# Mutations in a minibinder against a bacterial glycoside hydrolase

The target was a bacterial glycoside hydrolase.

Target sequence: MSSINFRVVDLFHLDTVNSFQQAANAGLWGVIHKATTGATGSDSAYASRRQPALDAGLLWGAYHFGSNADVTQQVDNFLTIAQPDANTLVALDFEPYSGDQMTLDQAQQFLELIEQQLGRKAVLYSGSLIKQDLGSTINSYFGSHRLWLADYSSSPSVQASWSTYWLWQYTDGSVDLTPNSIAGIPGDSSGNLDCNSFSGTLADLTSEWAS

Starting binder sequence: QIKMTEEDKRLVKKYEKLKKELRKLKRIYTNLYKSGKISEETYKEFLEVFDKLFIKASYDKKSILKRTQ

In silico complex, binder last:
Amino acid sequence: MSSINFRVVDLFHLDTVNSFQQAANAGLWGVIHKATTGATGSDSAYASRRQPALDAGLLWGAYHFGSNADVTQQVDNFLTIAQPDANTLVALDFEPYSGDQMTLDQAQQFLELIEQQLGRKAVLYSGSLIKQDLGSTINSYFGSHRLWLADYSSSPSVQASWSTYWLWQYTDGSVDLTPNSIAGIPGDSSGNLDCNSFSGTLADLTSEWAS
Amino acid sequence: QIKMTEEDKRLVKKYEKLKKELRKLKRIYTNLYKSGKISEETYKEFLEVFDKLFIKASYDKKSILKRTQ
Repeated sequence: MSSINFRVVDLFHLDTVNSFQQAANAGLWGVIHKATTGATGSDSAYASRRQPALDAGLLWGAYHFGSNADVTQQVDNFLTIAQPDANTLVALDFEPYSGDQMTLDQAQQFLELIEQQLGRKAVLYSGSLIKQDLGSTINSYFGSHRLWLADYSSSPSVQASWSTYWLWQYTDGSVDLTPNSIAGIPGDSSGNLDCNSFSGTLADLTSEWAS
Repeated sequence: QIKMTEEDKRLVKKYEKLKKELRKLKRIYTNLYKSGKISEETYKEFLEVFDKLFIKASYDKKSILKRTQ
């Protein structure tokens, strides 16, 4: 297997961060941090981590963990907490949530409202759920959003609406695909860290990040 | 702060236990393979099953944790 181009971590409040500067020095290019869950939840570590990551020269993104709550309330919550500027990647995290799972229609509405309010498309993070919900259907609206694929196998696959992924989350730190660690960001209490691959250059990632 | 439900806590513990038992089983099968007691084909079949179960448990556990605040 070819080496994996580990460039981006994604984080939430249960991850430990010791130094974004150490991670940048070790070759990290970007961070995507959980901002919100559903209509009312906010991640307790989001606000305090944004400026230190930017000060270290890292690209900064925010993601929303989708739920079955009212979509307008979810968008309002996300934009209030994330406060994205023109350089902030925004993403919808579309994944299983037993008892409160965002529907495909709600995911589409969320993406539409984000595009309407920001003038640019969010990135879609998904794995098993988008594959399950779309099956073999080609959906041009979803396919027009860059795919941040969660697939922890060495042979990742994309749902038929996409020709390839934009970012690949290839491990949660515990699955045996490497690299799975970086200086300065030890990850959760078990030492597990979500690691993401980008196959282009830093210039490519920078120009595409909040496009 | 938002806390996990009691059902969420039970599920996280169950996934942690499952992952721990899967790693123990992997150590056993790896030792059997290295000592010549199972074939390479049998070992590869085990690894395929291990990967599927371990990947699913890992992703599902993280999903529960990510929805907390």

All structures and effects on binding were computed, not measured, and reflect a model's assessment of the interface.

## 1. p.Lys66Val

The mutation p.Lys66Val was predicted to diminish binding sharply. In the starting design, Lys66 on the binder's second helix formed salt bridges with target Asp93 and Glu95 and lay against Phe12, Tyr63 and Phe65. With valine, the model could not place the binder reliably. A short, neutral side chain probably could not replace one that reached past aromatic rings to a pair of acids.

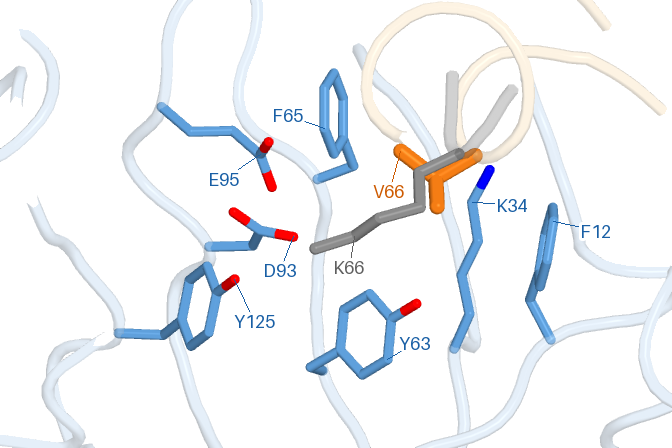
The site of p.Lys66Val, with the old side chain in gray, the new one in orange, and target residues including Phe12, Asp93 and Glu95 in blue. The close-ups each come from a single predicted structure, whose polar contacts are dashed; the discussion ignores those that don't recur across predictions.

## 2. p.Arg67Glu

One position along, p.Arg67Glu brought a large predicted loss. Binder Arg67 had rested against target Phe65 and Tyr97, whereas the variant gave no dependable complex. Glutamate may have covered those rings poorly, or placed a negative charge too near the target's acids.

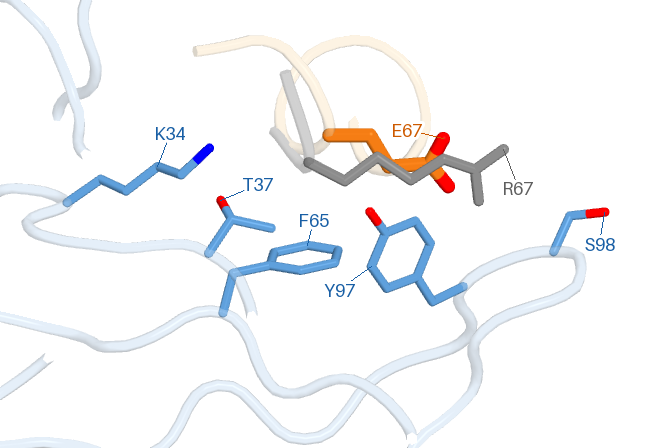
Close-up of p.Arg67Glu with target Thr37, Phe65 and Tyr97.

## 3. p.Lys62Tyr

With p.Lys62Tyr, the design was far less likely to bind, by the model. Lys62, also on the binder's second helix, had touched target Phe12 and paired with Asp194. The variant's position was too uncertain to assign contacts, but removal of that salt bridge was a plausible cause.

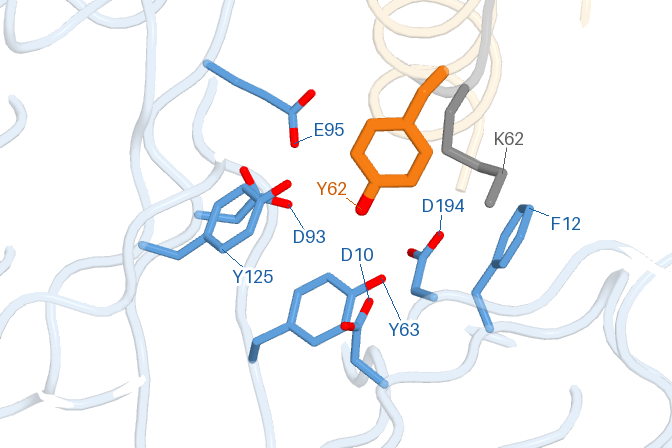
The p.Lys62Tyr variant overlaid on the earlier design's pose, with target Phe12, Tyr125 and Asp194.

## 4. p.Arg67Tyr

The mutation p.Arg67Tyr was predicted to boost binding, and this variant became the incumbent. Like arginine, tyrosine lay against target Phe65 and Tyr97, although binder Thr68 lost a hydrogen bond to target His13. With the same partners as before, the contacts alone did not explain the gain; a neutral ring may simply have fitted this aromatic patch better.

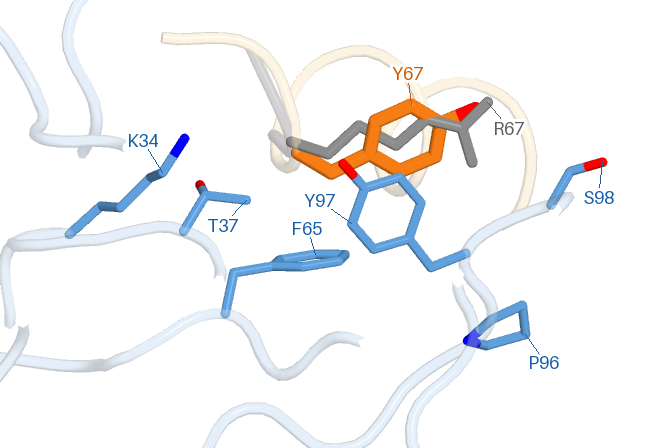
The site of p.Arg67Tyr beside target Phe65, Pro96 and Tyr97.

## 5. p.Phe54His + p.Tyr59Ser

Together, p.Phe54His + p.Tyr59Ser were predicted to be very harmful. On the binder's second helix, Phe54 had covered target Ser174 and Val175, and Tyr59 had covered target Ala150 and Tyr152. The histidine only grazed Ser174 and the serine only grazed target Asp172, while binder Lys19 lost its hydrogen bond to Ser174. Reduced nonpolar contact was the likely cost, though each mutation's share was unknown.

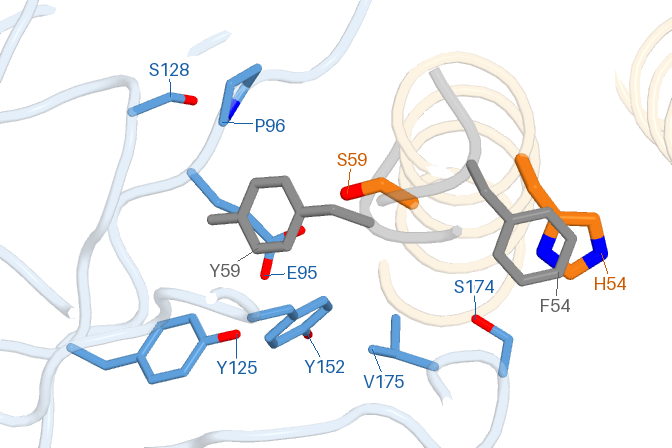
Close-up of p.Phe54His + p.Tyr59Ser with target Tyr152, Ser174 and Val175.

## 6. p.Gln69Asn

At the binder's C-terminus, p.Gln69Asn gave a predicted gain and was carried forward. Glutamine had touched target Gly41 and hydrogen-bonded to the Ser42 backbone. Asparagine lay along target Gly41, Ser42 and Asp43, hydrogen-bonding to Lys34, to the Asp43 backbone and, through its own backbone, to Ser44. Binder Thr68 also regained its bond to target His13. The shorter side chain may have let the tail settle more closely.

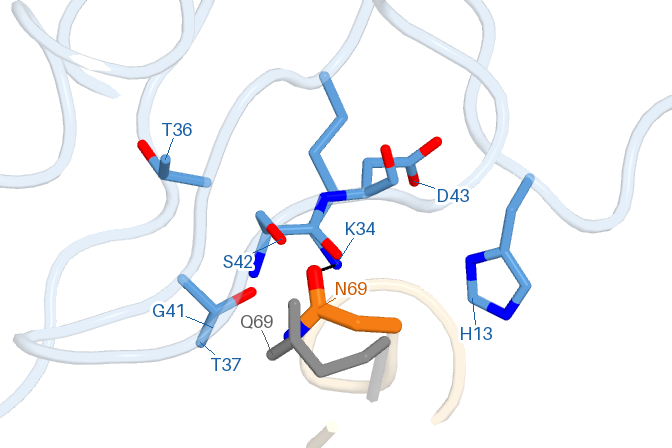
The site of p.Gln69Asn among target Lys34, Gly41, Ser42 and Asp43.

## 7. p.Ser63Asp + p.Tyr67Arg

The pair p.Ser63Asp + p.Tyr67Arg made binding much less likely, by the model. In the incumbent, binder Ser63 on the second helix hydrogen-bonded to target Glu95, and binder Tyr67 now also touched target Thr37 and hydrogen-bonded to Asp100. The variant could not be placed with confidence. Aspartate may have repelled Glu95, and arginine reversed an earlier favorable mutation, but the effects could not be separated.

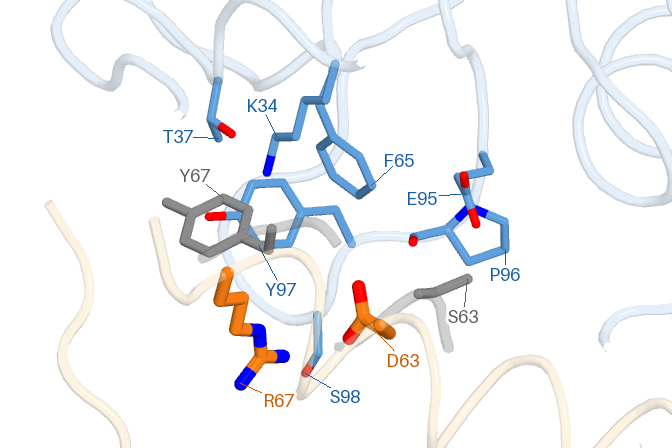
Close-up of p.Ser63Asp + p.Tyr67Arg with target Phe65, Glu95 and Tyr97.

## 8. p.Lys62Asn + p.Tyr67Trp

A large predicted loss followed p.Lys62Asn + p.Tyr67Trp. Binder Asn62 hydrogen-bonded to target Asp172, giving up lysine's contacts with Phe12 and Asp194. Tryptophan retained tyrosine's packing partners and added target Ser67, but lacked the hydrogen bond to Asp100. Either mutation could have been responsible, and new hydrogen bonds from binder Lys66 and Asn69 evidently did not compensate.

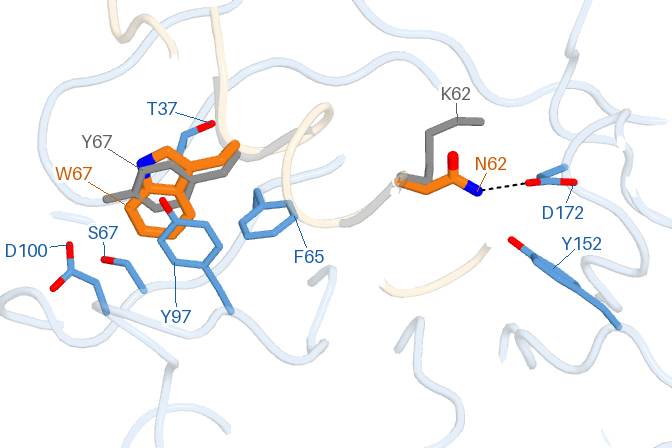
The sites of p.Lys62Asn + p.Tyr67Trp with target Phe65, Tyr97, Asp100 and Asp172.

## 9. p.Asp8Phe

On the binder's first helix, p.Asp8Phe was predicted to diminish binding greatly. Aspartate had sat against target Tyr97 and hydrogen-bonded to it, whereas phenylalanine hardly met it. Binder Ile2 also lost contact with target Thr37 and Gly41, as did binder Lys66 with target Phe12. The bulky ring could not supply the hydrogen bond and may have shifted the binder's seating.

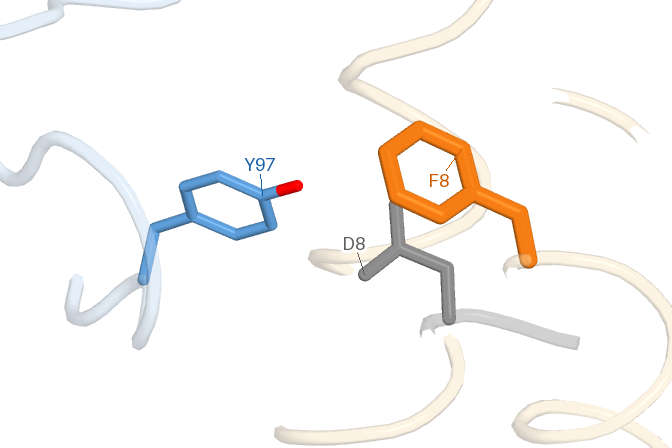
Close-up of p.Asp8Phe with target Tyr97.

## 10. p.Lys19Met + p.Ser63Val

The model rated p.Lys19Met + p.Ser63Val far less likely to bind than the incumbent. On the binder's first helix, Met19 only brushed target Ser174, to which lysine had hydrogen-bonded. Binder Val63 pressed against target Phe65, Glu95 and Tyr97 without serine's bond to Glu95. Both mutations removed a hydrogen-bond donor, so either might have explained the loss, despite new bonds from binder Ser58 and Tyr59.

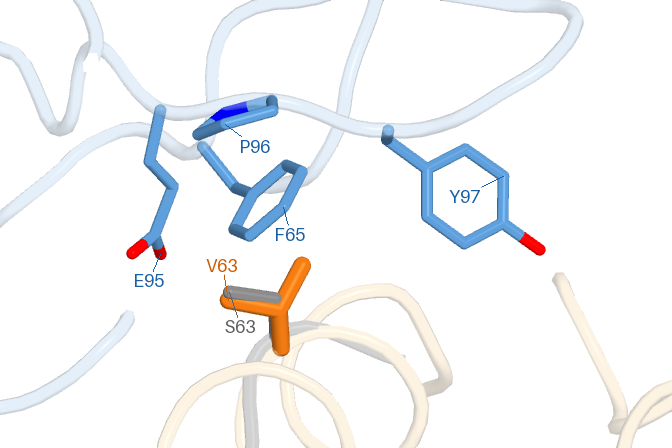
The p.Ser63Val mutation with target Phe65, Glu95 and Tyr97.

## 11. p.Ser58Glu

The mutation p.Ser58Glu was predicted to be severely harmful. Ser58 on the binder's second helix had hydrogen-bonded to target Ser174, and no trustworthy arrangement emerged with glutamate. The longer, acidic side chain may have crowded this target loop or been repelled by its Asp172.

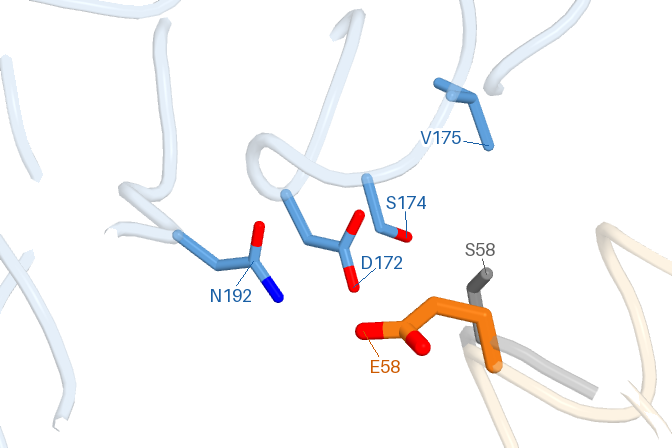
The site of p.Ser58Glu near target Asp172, Ser174 and Val175.

## 12. p.Ser63Asn

On its own, p.Ser63Asn produced a large predicted loss. Asparagine still touched target Glu95 but did not keep serine's hydrogen bond; binder Tyr59 bonded to that acid instead. Polarity alone therefore seemed insufficient, and serine's small size probably helped position its hydroxyl.

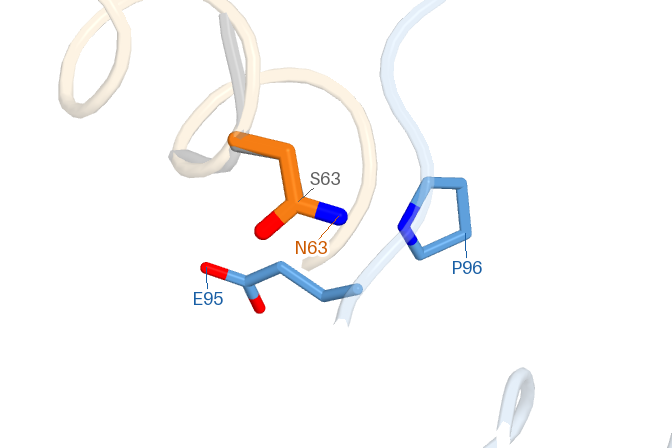
Close-up of p.Ser63Asn with target Glu95 and Pro96.

## 13. p.Ser63Lys

At the same position, p.Ser63Lys was predicted to diminish binding steeply. The mutation removed the hydroxyl that had bonded to target Glu95, and the modelled complex became unreliable. Although lysine could in principle pair with an acid, there was probably too little room for it.

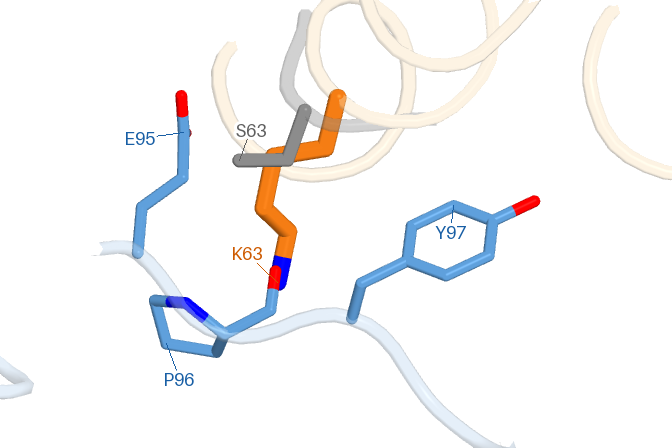
The site of p.Ser63Lys beside target Glu95, Pro96 and Tyr97.

## 14. p.Lys62His

The p.Lys62His variant was much less likely to bind, by the model. Histidine kept lysine's contact with target Phe12 and also touched Asp172, but the salt bridge to Asp194 became a hydrogen bond. Because histidine is mostly uncharged at neutral pH, this suggested a need for positive charge, consistent with the tyrosine and asparagine variants here.

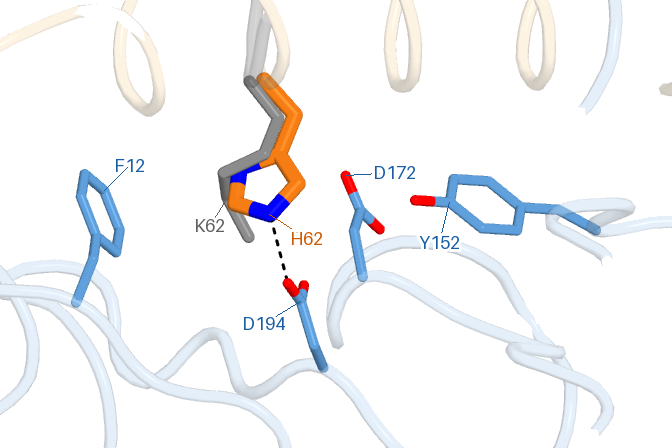
Close-up of p.Lys62His with target Phe12, Asp172 and Asp194.

## 15. p.Tyr59Ile + p.Ser63Asn

Combining p.Tyr59Ile + p.Ser63Asn was predicted to be harmful. Binder Ile59 kept contact with target Tyr152 but not Ala150. Binder Asn63 touched target Phe65 and Glu95 and hydrogen-bonded to the Pro96 backbone instead of Glu95, while the binder's tail lost bonds to target His13 and Ser44. The loss was milder than with p.Ser63Asn alone, so isoleucine may have helped accommodate the asparagine.

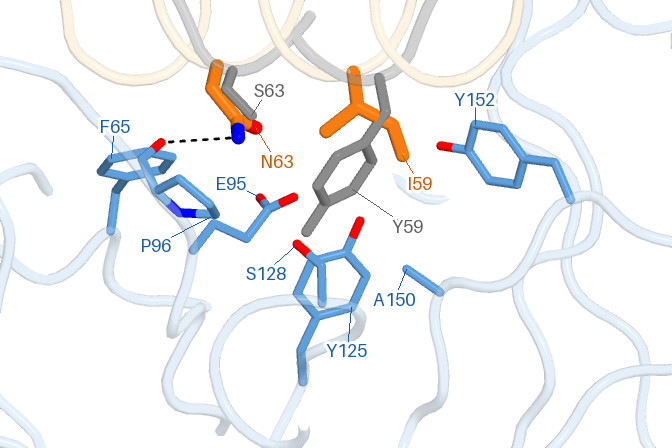
The sites of p.Tyr59Ile + p.Ser63Asn with target Glu95, Pro96, Ala150 and Tyr152.

## 16. p.Tyr59Met + p.Asn69Thr

The pair p.Tyr59Met + p.Asn69Thr was predicted to be helpful, and both mutations entered the incumbent. Methionine covered target Ala150 and Tyr152 as tyrosine had. Threonine stayed against target Gly41, Ser42 and Asp43 but made none of asparagine's hydrogen bonds. These contacts did not account for the gain. Flexible methionine may have fitted more comfortably, but neither mutation was tested alone.

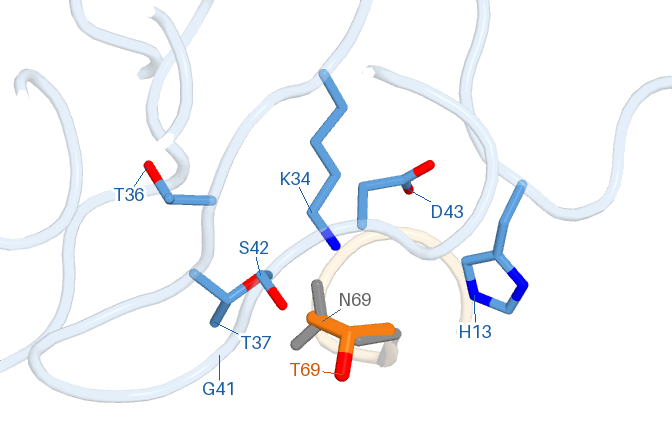
The p.Asn69Thr mutation with target Gly41, Ser42 and Asp43.

## 17. p.Leu65Met

The mutation p.Leu65Met was predicted to be harmless but of no clear benefit, so the incumbent stayed. From the binder's second helix, leucine and methionine both lay against target Phe12 and Leu14, suggesting that this patch accepted either hydrophobic side chain. An added hydrogen bond from binder Ser63 to the target Pro96 backbone brought no evident advantage.

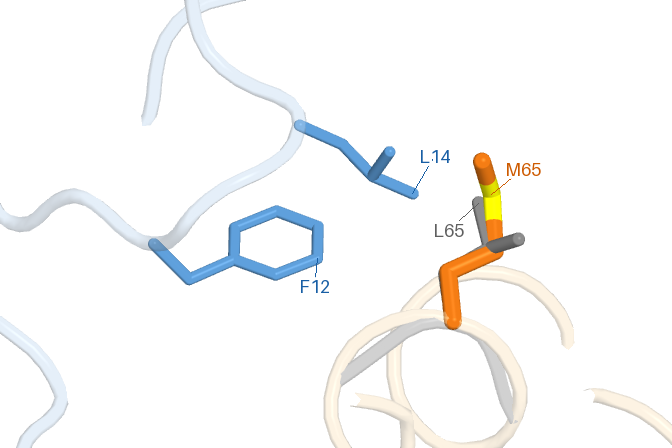
Close-up of p.Leu65Met with target Phe12 and Leu14.

## The final design

Variant 16 was the best overall. It differed from the start by p.Tyr59Met + p.Arg67Tyr + p.Gln69Thr and, by the model, was far more likely to bind, with a confidently predicted interface.

Final binder sequence: QIKMTEEDKRLVKKYEKLKKELRKLKRIYTNLYKSGKISEETYKEFLEVFDKLFIKASMDKKSILKYTT

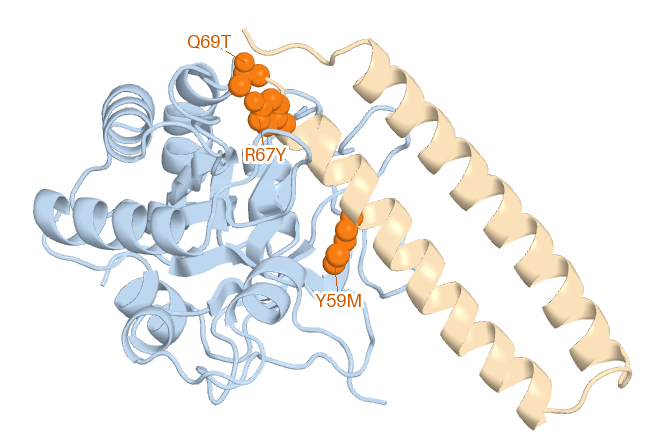
The whole final complex, with the target in pale blue, the binder in pale orange and the side chains that differ from the start as orange spheres.

## What the predictions favored

The binder's second helix and tail carried most of the modelled interface. The predictions favored long, positive side chains at Lys62 and Lys66, lying against target aromatics and pairing with Asp194 and with Asp93 and Glu95, respectively. They favored small hydroxyls at binder Ser58 and Ser63, facing target Ser174 and Glu95. Tyrosine was preferred at binder position 67, against target Phe65 and Tyr97, with binder Asp8 hydrogen-bonding to the latter.

Nonpolar contact completed the fit: binder Phe54 against target Val175, methionine or tyrosine at binder position 59 against target Ala150 and Tyr152, and leucine or methionine at binder position 65. The better designs had a compact polar residue, asparagine or threonine, at position 69.

The predictions argued against removing the charge at binder position 62 or 66, enlarging either serine, placing glutamate at 58 or 67, replacing Asp8 with a hydrophobic ring, or making positions 54 and 59 smaller and more polar together. Extra hydrogen bonds elsewhere did not make up for such changes.